The target was a DUF5329 family protein from Spartinivicinus.

Target sequence: MFNLVNKLLLMTTLFSLTIPTFSNSQADIANNESRAWGSEQQEEVAHLLEFVRNSACTMMRNGASHNSLEAAQHILNKYDYFKEDIQTTERFIQLAASRSTLTGKDYQVQCNNQPSVTSRDWLMTELQNFRSNQYQY

Starting minibinder sequence: MKRSEFERKVAELFPDRVKKRLKSAGYASDEEVEDSIIEENEQKIIDEVYESSSDDEDPEELEKKVVRVYLALT

Structure prediction before any mutation:
């Protein structure tokens, strides 16, 4: 119990010449606390793919209509093709689900008798809904 | 194989072989739309396939890659 007092006396006499205190743990924590791309983002992507698949909506690409299963498969194919350029769910929507890379035409989605919307806006809305249910900081 | 020889062989697949393989894979849709896209973008698709290929490619693997690239880019 009294070792602390003796160390204080010795450290005050020796400490006047030697010790900068130095904390380096914050840099290590920041480096190690970066989450891998794919933990939260892969869950969001998986949700969006199932949302498309289960929607029973029609995707219109380049003037042709595709059912929800074909649309989900197409988005998955584009995701697989562009995966090295996709590091966020927003990039997934942009590169895999928003528009034809060849023609630049936006994908449209029509659900039931509602007016069509862009696939980008449709999926961004669902992403916001999903995040509101999962991440409440 | 030289780039120009590759491009010629891939171009011979357009549009008929590409459409046939798409139909076999269950991607049949509006043929006039697909013909227009293929014709207007043939060179872009060929360039993408070549840039994503190794230096030496089996022509059969090139045909499969052309279809995969078409599907991914449309």
């Amino acid at each position: 119990m009294f070792n602390l007092v003796n160390k204080l006396l010795l450290m005050t006499t020796l400490f006047s010449l030697t010790i900068p205190t130095f904390s380096n743990s914050q840099a290590d924590i920041a480096n190690n606390e970066s989450r891998a791309w794919g933990s939260e983002q892969q869950e969001e992507v998986a949700h969006l793919l199932e949302f498309v698949r289960n929607s029973a909506c029609t995707m219109m690409r380049n003037g042709a209509s595709h059912n929800s299963l074909e649309a989900a498969q197409h988005i998955l194919n584009k995701y697989d093709y562009f995966k090295e350029d996709i590091q966020t769910t927003e990039r997934f929507i942009q590169l895999a689900a928003s528009r034809s890379t060849l023609t630049g035409k936006d994908y449209q989605v029509q659900c039931n008798n509602q007016p069509s919307v862009t696939s980008r806006d449709w999926l961004m809305t669902e992403l916001q809904n999903f995040r509101s249910n999962q991440y409440q900081y | 194989m030289k780039r120009s020889e590759f491009e010629r062989k891939v171009a011979e697949l357009f549009p008929d072989r590409v459409k046939k393989r798409l139909k076999s894979a269950g991607y049949a849709s509006d043929e006039e739309v697909e013909d227009s896209i293929i014709e207007e973008n043939e060179q872009k698709i060929i360039d993408e396939v070549y840039e994503s290929s190794s230096d030496d490619e089996d022509p059969e693997e090139l045909e499969k890659k052309v279809v995969r690239v078409y599907l991914a880019l449309t």

All structures and effects on binding described here were computed predictions, not measurements.

The first candidate carried S29I, at a binder loop serine that only grazed target H66. The substitution was predicted to make the design bind far better, and the candidate became the template. I29 made no steady contact with the target, but binder V33 now packed against target A64. The isoleucine may have acted indirectly, by settling the loop and the adjoining third helix.

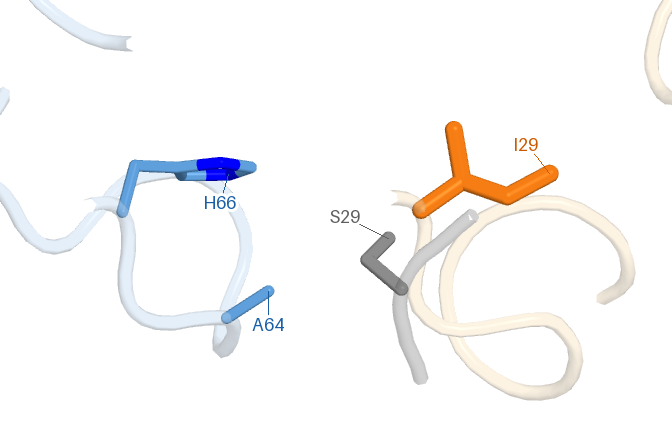
S29I near target A64 and H66, with the old side chain in gray, the new one in orange and target residues in blue. Dashes in these pictures mark polar contacts in a single prediction; the text follows the consensus of the predictions, so the two can differ.

N41G changed an asparagine in the binder's third helix that lay against target L102. Introduced into the template, it was a major setback for predicted binding. The glycine hardly reached L102 and the pose shifted. Binder T74 gained a backbone hydrogen bond to target S100, but binder V33, I37 and I45 lost their packing on target A64, N62 and L102, respectively. Glycine probably both removed a supporting surface and loosened the helix.

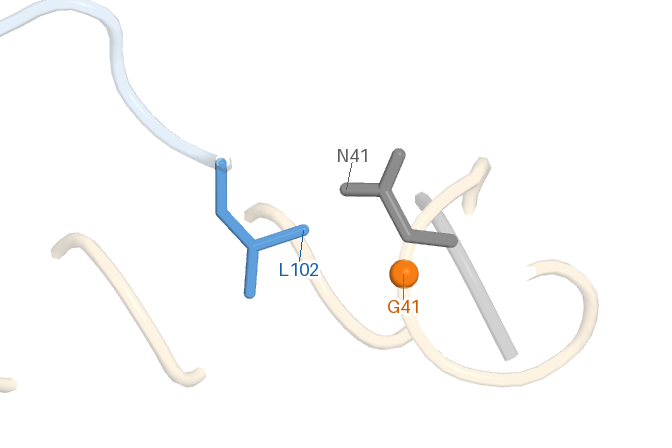
N41G beside target L102, with the old binder laid onto the new pose.

I37L altered a residue one turn earlier in that helix, where it packed against target N62. Predicted binding strength seemed about level with that of the template, which was kept. Leucine made the same contact, suggesting that either aliphatic shape suited the site.

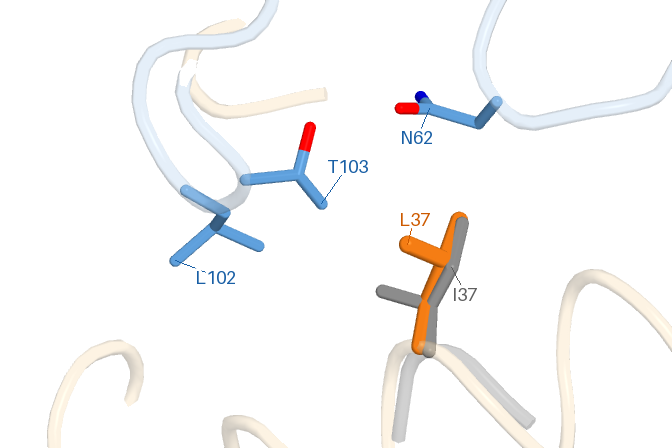
I37L with target N62, L102 and T103.

D30F/K44F/V69E replaced a loop aspartate with no steady target contact, a lysine resting on target L102 and a valine resting on target Y81. Predicted affinity diminished sharply, and no reliable pose emerged. Placing a carboxylate against the face of Y81 could have been costly, but the three effects could not be separated.

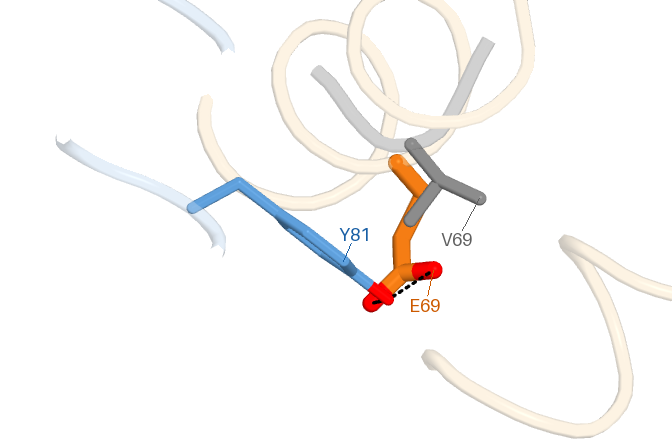
V69E beside target Y81.

I45V shortened another third-helix side chain that packed against target L102. Modelled engagement of the target waned greatly. The valine still touched L102, as now did binder Y70, and new hydrogen bonds ran from binder K44 to the L102 backbone and from binder T74 to target R61. These contacts did not explain the loss, although the missing carbon may have left the packing less snug.

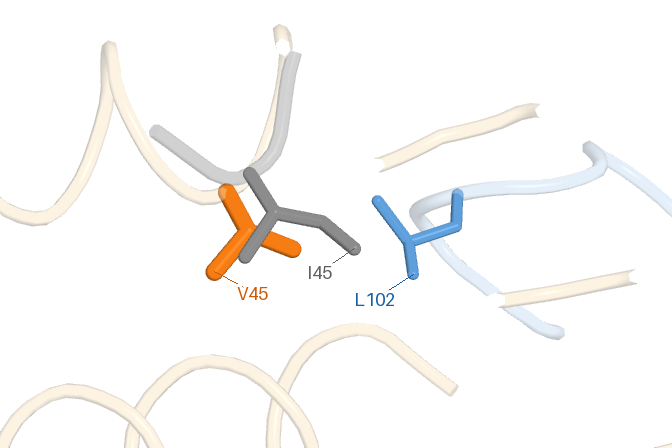
I45V beside target L102.

I37R put arginine in place of the isoleucine that lay against target N62. It was predicted to make the design bind far worse, and the complex could not be modelled with confidence. Since leucine had been tolerated, the site probably favored a compact nonpolar side chain over a long, charged one.

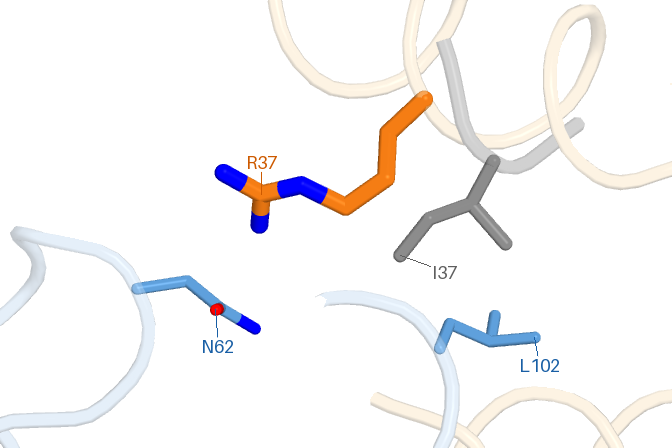
I37R with target N62 and L102.

The next candidate was A28D/R68Y/L71N. In the template, loop residue A28 grazed target H66 and E70. In the fourth helix, R68 formed a salt bridge with target D80 and packed on Y81, while L71 lightly brushed target H74, N77 and K78. Together the substitutions were a severe setback for predicted binding. Binder D28 made a backbone hydrogen bond to target E70, Y68 hydrogen-bonded to D80 while staying on Y81, and N71 remained peripheral. Binder Y70, L73 and T74 gained contacts, but V33 left target A64. No single substitution could be held responsible.

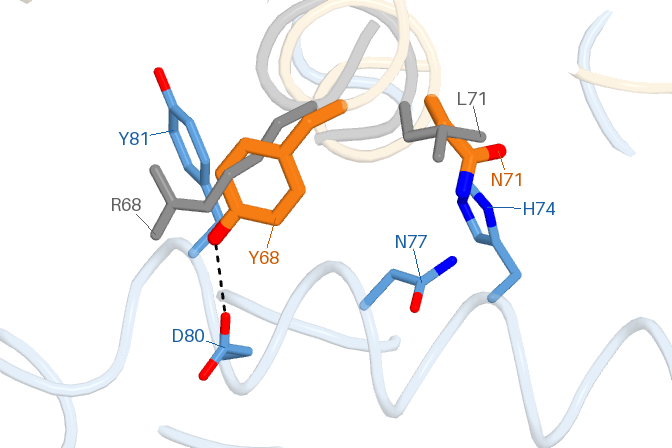
R68Y and L71N with target H74, N77, D80 and Y81.

L71D changed only the leucine at the edge of target H74, N77 and K78. Predicted binding strength seemed far lower than for the template, with no dependable pose. Because the leucine made so little contact, its value may have lain in supporting the binder's own helix and core, a role that aspartate fills poorly.

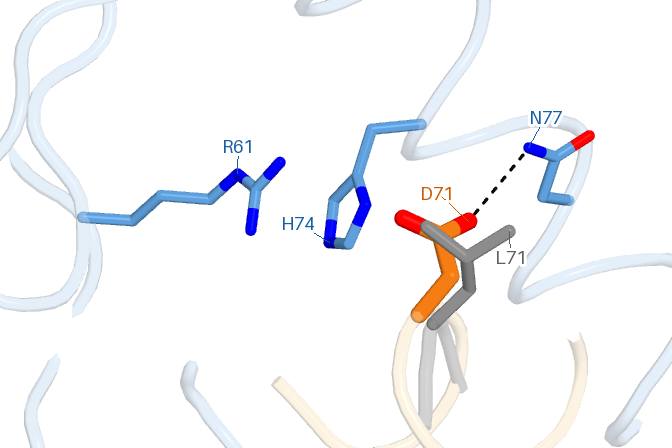
L71D with target R61, H74 and N77.

N41W placed tryptophan where asparagine packed against target L102. Predicted affinity fell steeply, and the binder could not be placed reliably. Taken with the glycine result, this suggested that the position needed a side chain large enough to meet L102 but small enough to fit beside it.

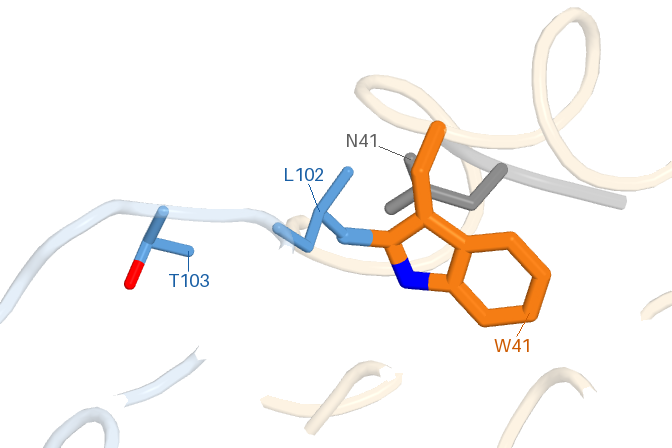
N41W with target L102 and T103.

K65R exchanged a fourth-helix lysine that had no steady contact with the target. Modelled engagement intensified, and this candidate became the template, carrying S29I/K65R. The arginine made no steady target contact either, so the interface offered no explanation. An effect within the binder was possible.

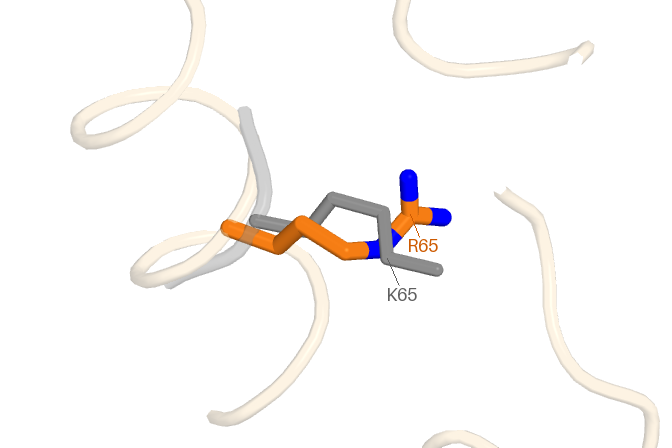
K65R, with no target residue close enough to be drawn.

Y27K replaced a binder loop tyrosine that hydrogen-bonded to target N77. The design was predicted to bind far worse, and no trustworthy pose was found. Lysine can also donate hydrogen bonds, so the rigid ring probably mattered, perhaps by positioning the hydroxyl or bracing the loop.

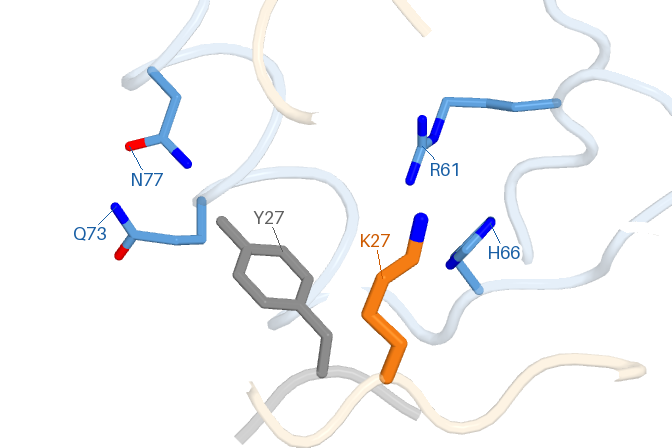
Y27K with target R61, H66, Q73 and N77.

E48M changed the third-helix glutamate that hydrogen-bonded to target Y81. In this template it was a setback for predicted binding. Methionine made only glancing contact with Y81 and, as a poor acceptor, was unlikely to replace a carboxylate as partner for the tyrosine hydroxyl.

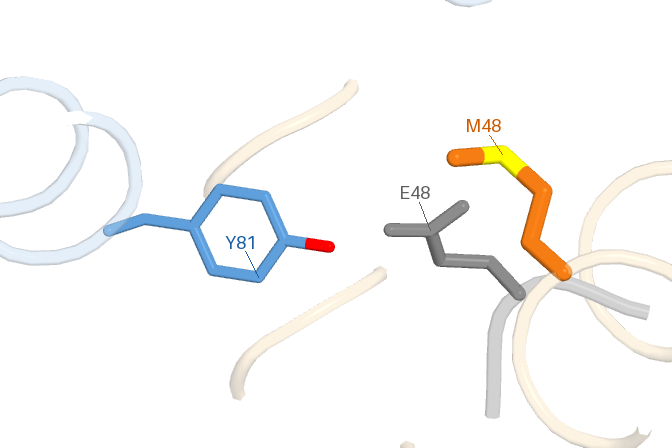
E48M beside target Y81.

K44A/E48T/L73D altered the lysine on target L102, the glutamate bonded to target Y81 and the binder's penultimate residue. That leucine packed against target T101 and L102, formed backbone-to-backbone hydrogen bonds with both, and made a further backbone hydrogen bond to target S100. Predicted binding strength seemed far below the template's, and no reliable pose was obtained. Shortening two contact residues and putting a charge against L102 could each have contributed.

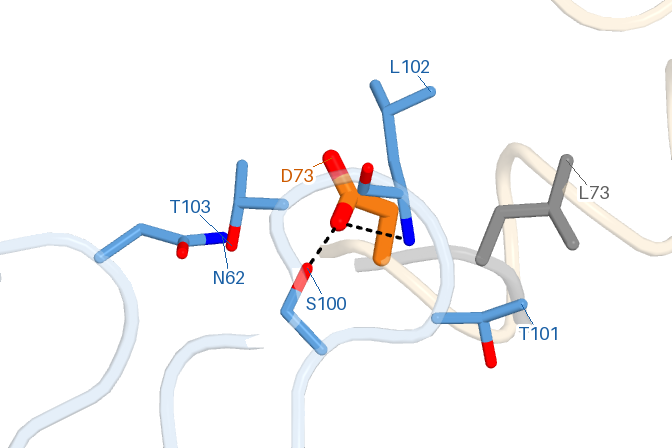
L73D with target N62, S100, T101, L102 and T103.

K44F/A72I/L73T changed K44 and L73, both packed on target L102, together with A72, which lay against target Y81 and made a backbone hydrogen bond to target K78. Predicted affinity was greatly diminished. F44 packed on target T101 and L102, T73 kept the leucine's contacts, and I72 packed on K78 and Y81 but lost the hydrogen bond. Binder Y70 and T74 gained contacts, whereas binder Y27 lost target N77 and binder V33 lost target N62 and A64. The added bulk may have pushed that part of the binder away, though no substitution was tested alone.

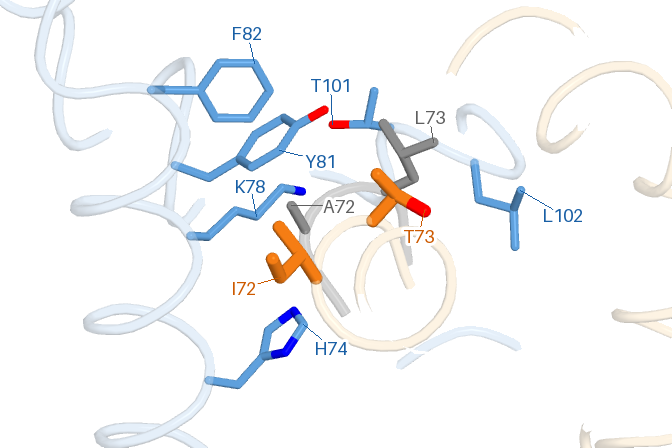
L73T and A72I with target H74, K78, Y81, F82, T101 and L102.

A28D/I37L/T74S changed the alanine grazing target H66 and E70, the isoleucine on target N62, and the terminal threonine, which made backbone hydrogen bonds to target N62 and Y107. Modelled engagement strengthened, and all three substitutions joined the template. L37 reached target L102 as well as N62, and S74 added a backbone hydrogen bond to target S100. Binder K44 bonded to the L102 backbone, Y70 packed on L102 and E48 packed on target Y81. D28, however, sat near the like charge of target E70. Closer enclosure of L102 may have outweighed that repulsion, but I37L alone had been neutral earlier, and no one substitution could be credited.

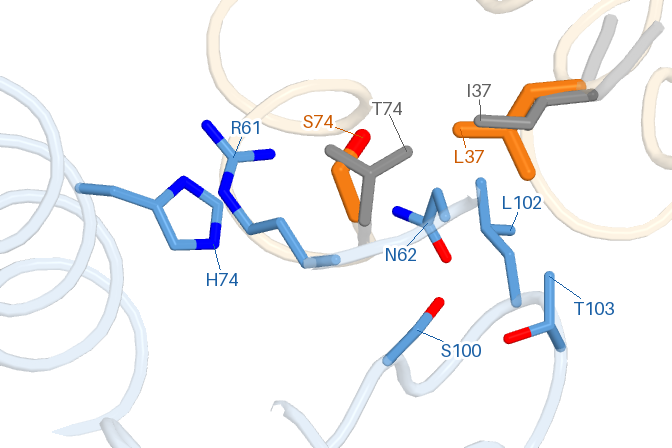
T74S and I37L with target R61, N62, H74, S100, L102 and T103.

L71D was then introduced into the new template, where the leucine still only brushed target H74, N77 and K78. It was predicted to make the design bind far worse. D71 hydrogen-bonded to H74 and N77, and binder D28 gained a backbone hydrogen bond to target E70, but binder L37 and K44 no longer packed on target L102. The new polar bonds apparently could not compensate, in keeping with a structural role for the leucine.

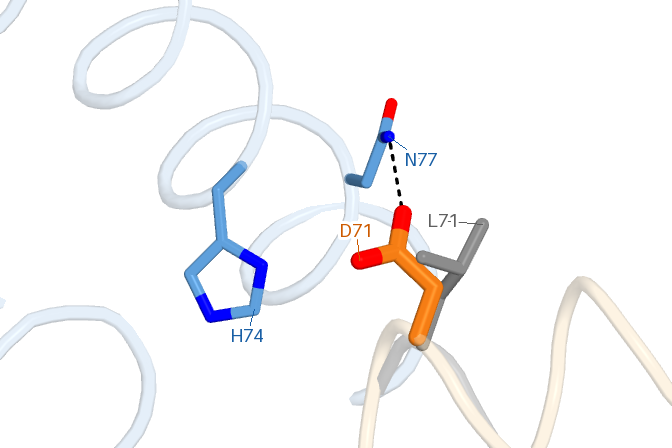
L71D with target H74 and N77.

D16E lengthened an acidic residue in the binder's second helix that had no steady target contact. It was an essentially neutral change for predicted binding and was not adopted. The glutamate kept the charge and likewise made no lasting contact, which probably accounted for the result.

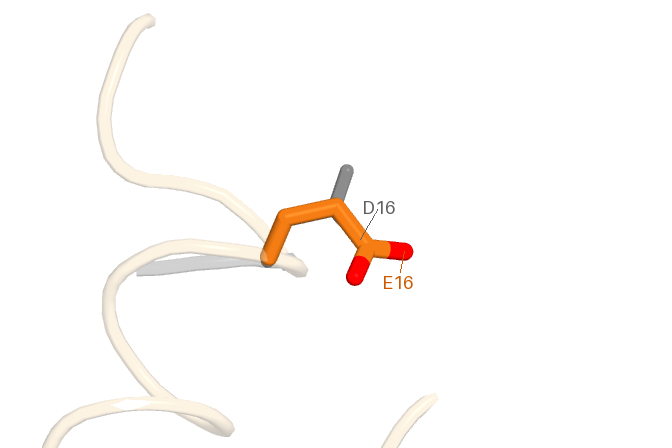
D16E, with no target residue close enough to be drawn.

R68K replaced an arginine that, in this template, packed on target Y81 without a salt bridge to target D80. Predicted binding strength seemed about level with the template's, and arginine was retained. The lysine formed a salt bridge with D80 but gave up the packing, so the two interactions may have been of similar worth.

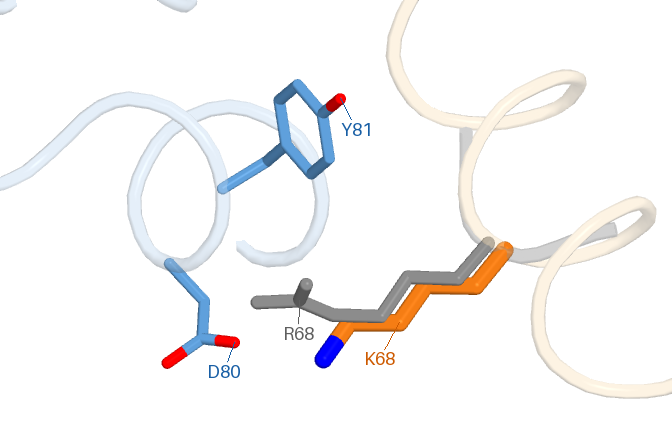
R68K with target D80 and Y81.

V33I/R68Y/L71N changed the valine on target A64, the arginine on target Y81 and the leucine bordering target H74, N77 and K78. Predicted affinity dropped markedly, and the template was kept. I33 stayed on A64, Y68 packed on Y81 and hydrogen-bonded to target D80, and N71 scarcely met the target. Binder L37 lost target L102, and binder S74 lost its bond to target Y107. The L71D results made the loss of leucine a plausible cause, although L71N was never isolated.

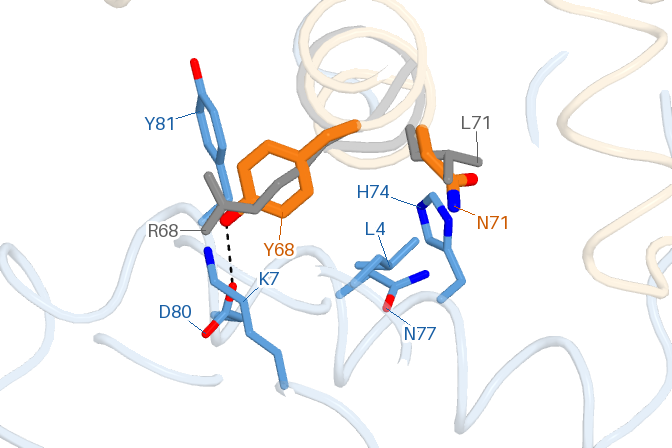
R68Y and L71N with target H74, N77, D80 and Y81, along with target L4 and K7.

The best design overall was therefore A28D/S29I/I37L/K65R/T74S. It had a confidently modelled interface and was predicted to bind far better than the starting design.

Final sequence: MKRSEFERKVAELFPDRVKKRLKSAGYDIDEEVEDSLIEENEQKIIDEVYESSSDDEDPEELEKRVVRVYLALS

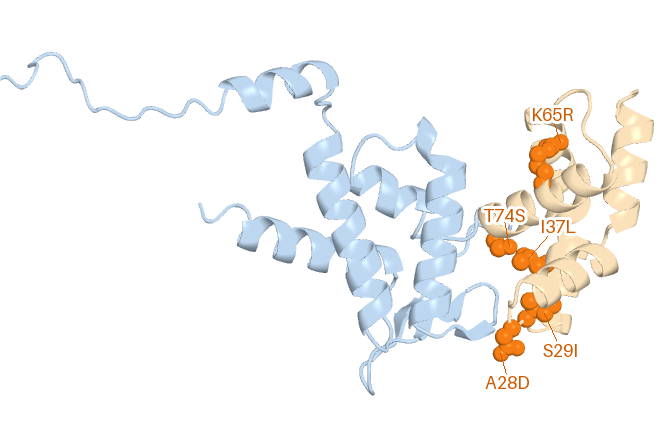
The final complex, with the target in pale blue, the binder in pale orange and side chains that differ from the start as orange spheres.

The predictions favored a binder that enclosed target L102 with L37, N41, K44, I45, Y70 and L73. Within this group they preferred leucine or isoleucine at position 37, a medium-sized residue at 41 and isoleucine over valine at 45. Target Y81 formed a second center, met by a hydrogen-bond acceptor at binder position 48, a long basic residue at 68 and the small nonpolar V69 and A72. Backbone hydrogen bonds from binder residues 72 to 74 anchored the terminus to target N62, K78, S100 to L102 and Y107, while binder Y27 and V33 held target N77 and A64. I29, R65 and L71 were also favored despite making little or no contact.

The predictions disfavored arginine at binder position 37, glycine or tryptophan at 41, methionine at 48 and the loss of Y27 or L71. Combinations that put acidic or bulkier residues at positions 69, 72 or 73 also fared poorly. Additional hydrogen bonds were no guarantee of better predicted binding, particularly when packing around target L102 or A64 was lost.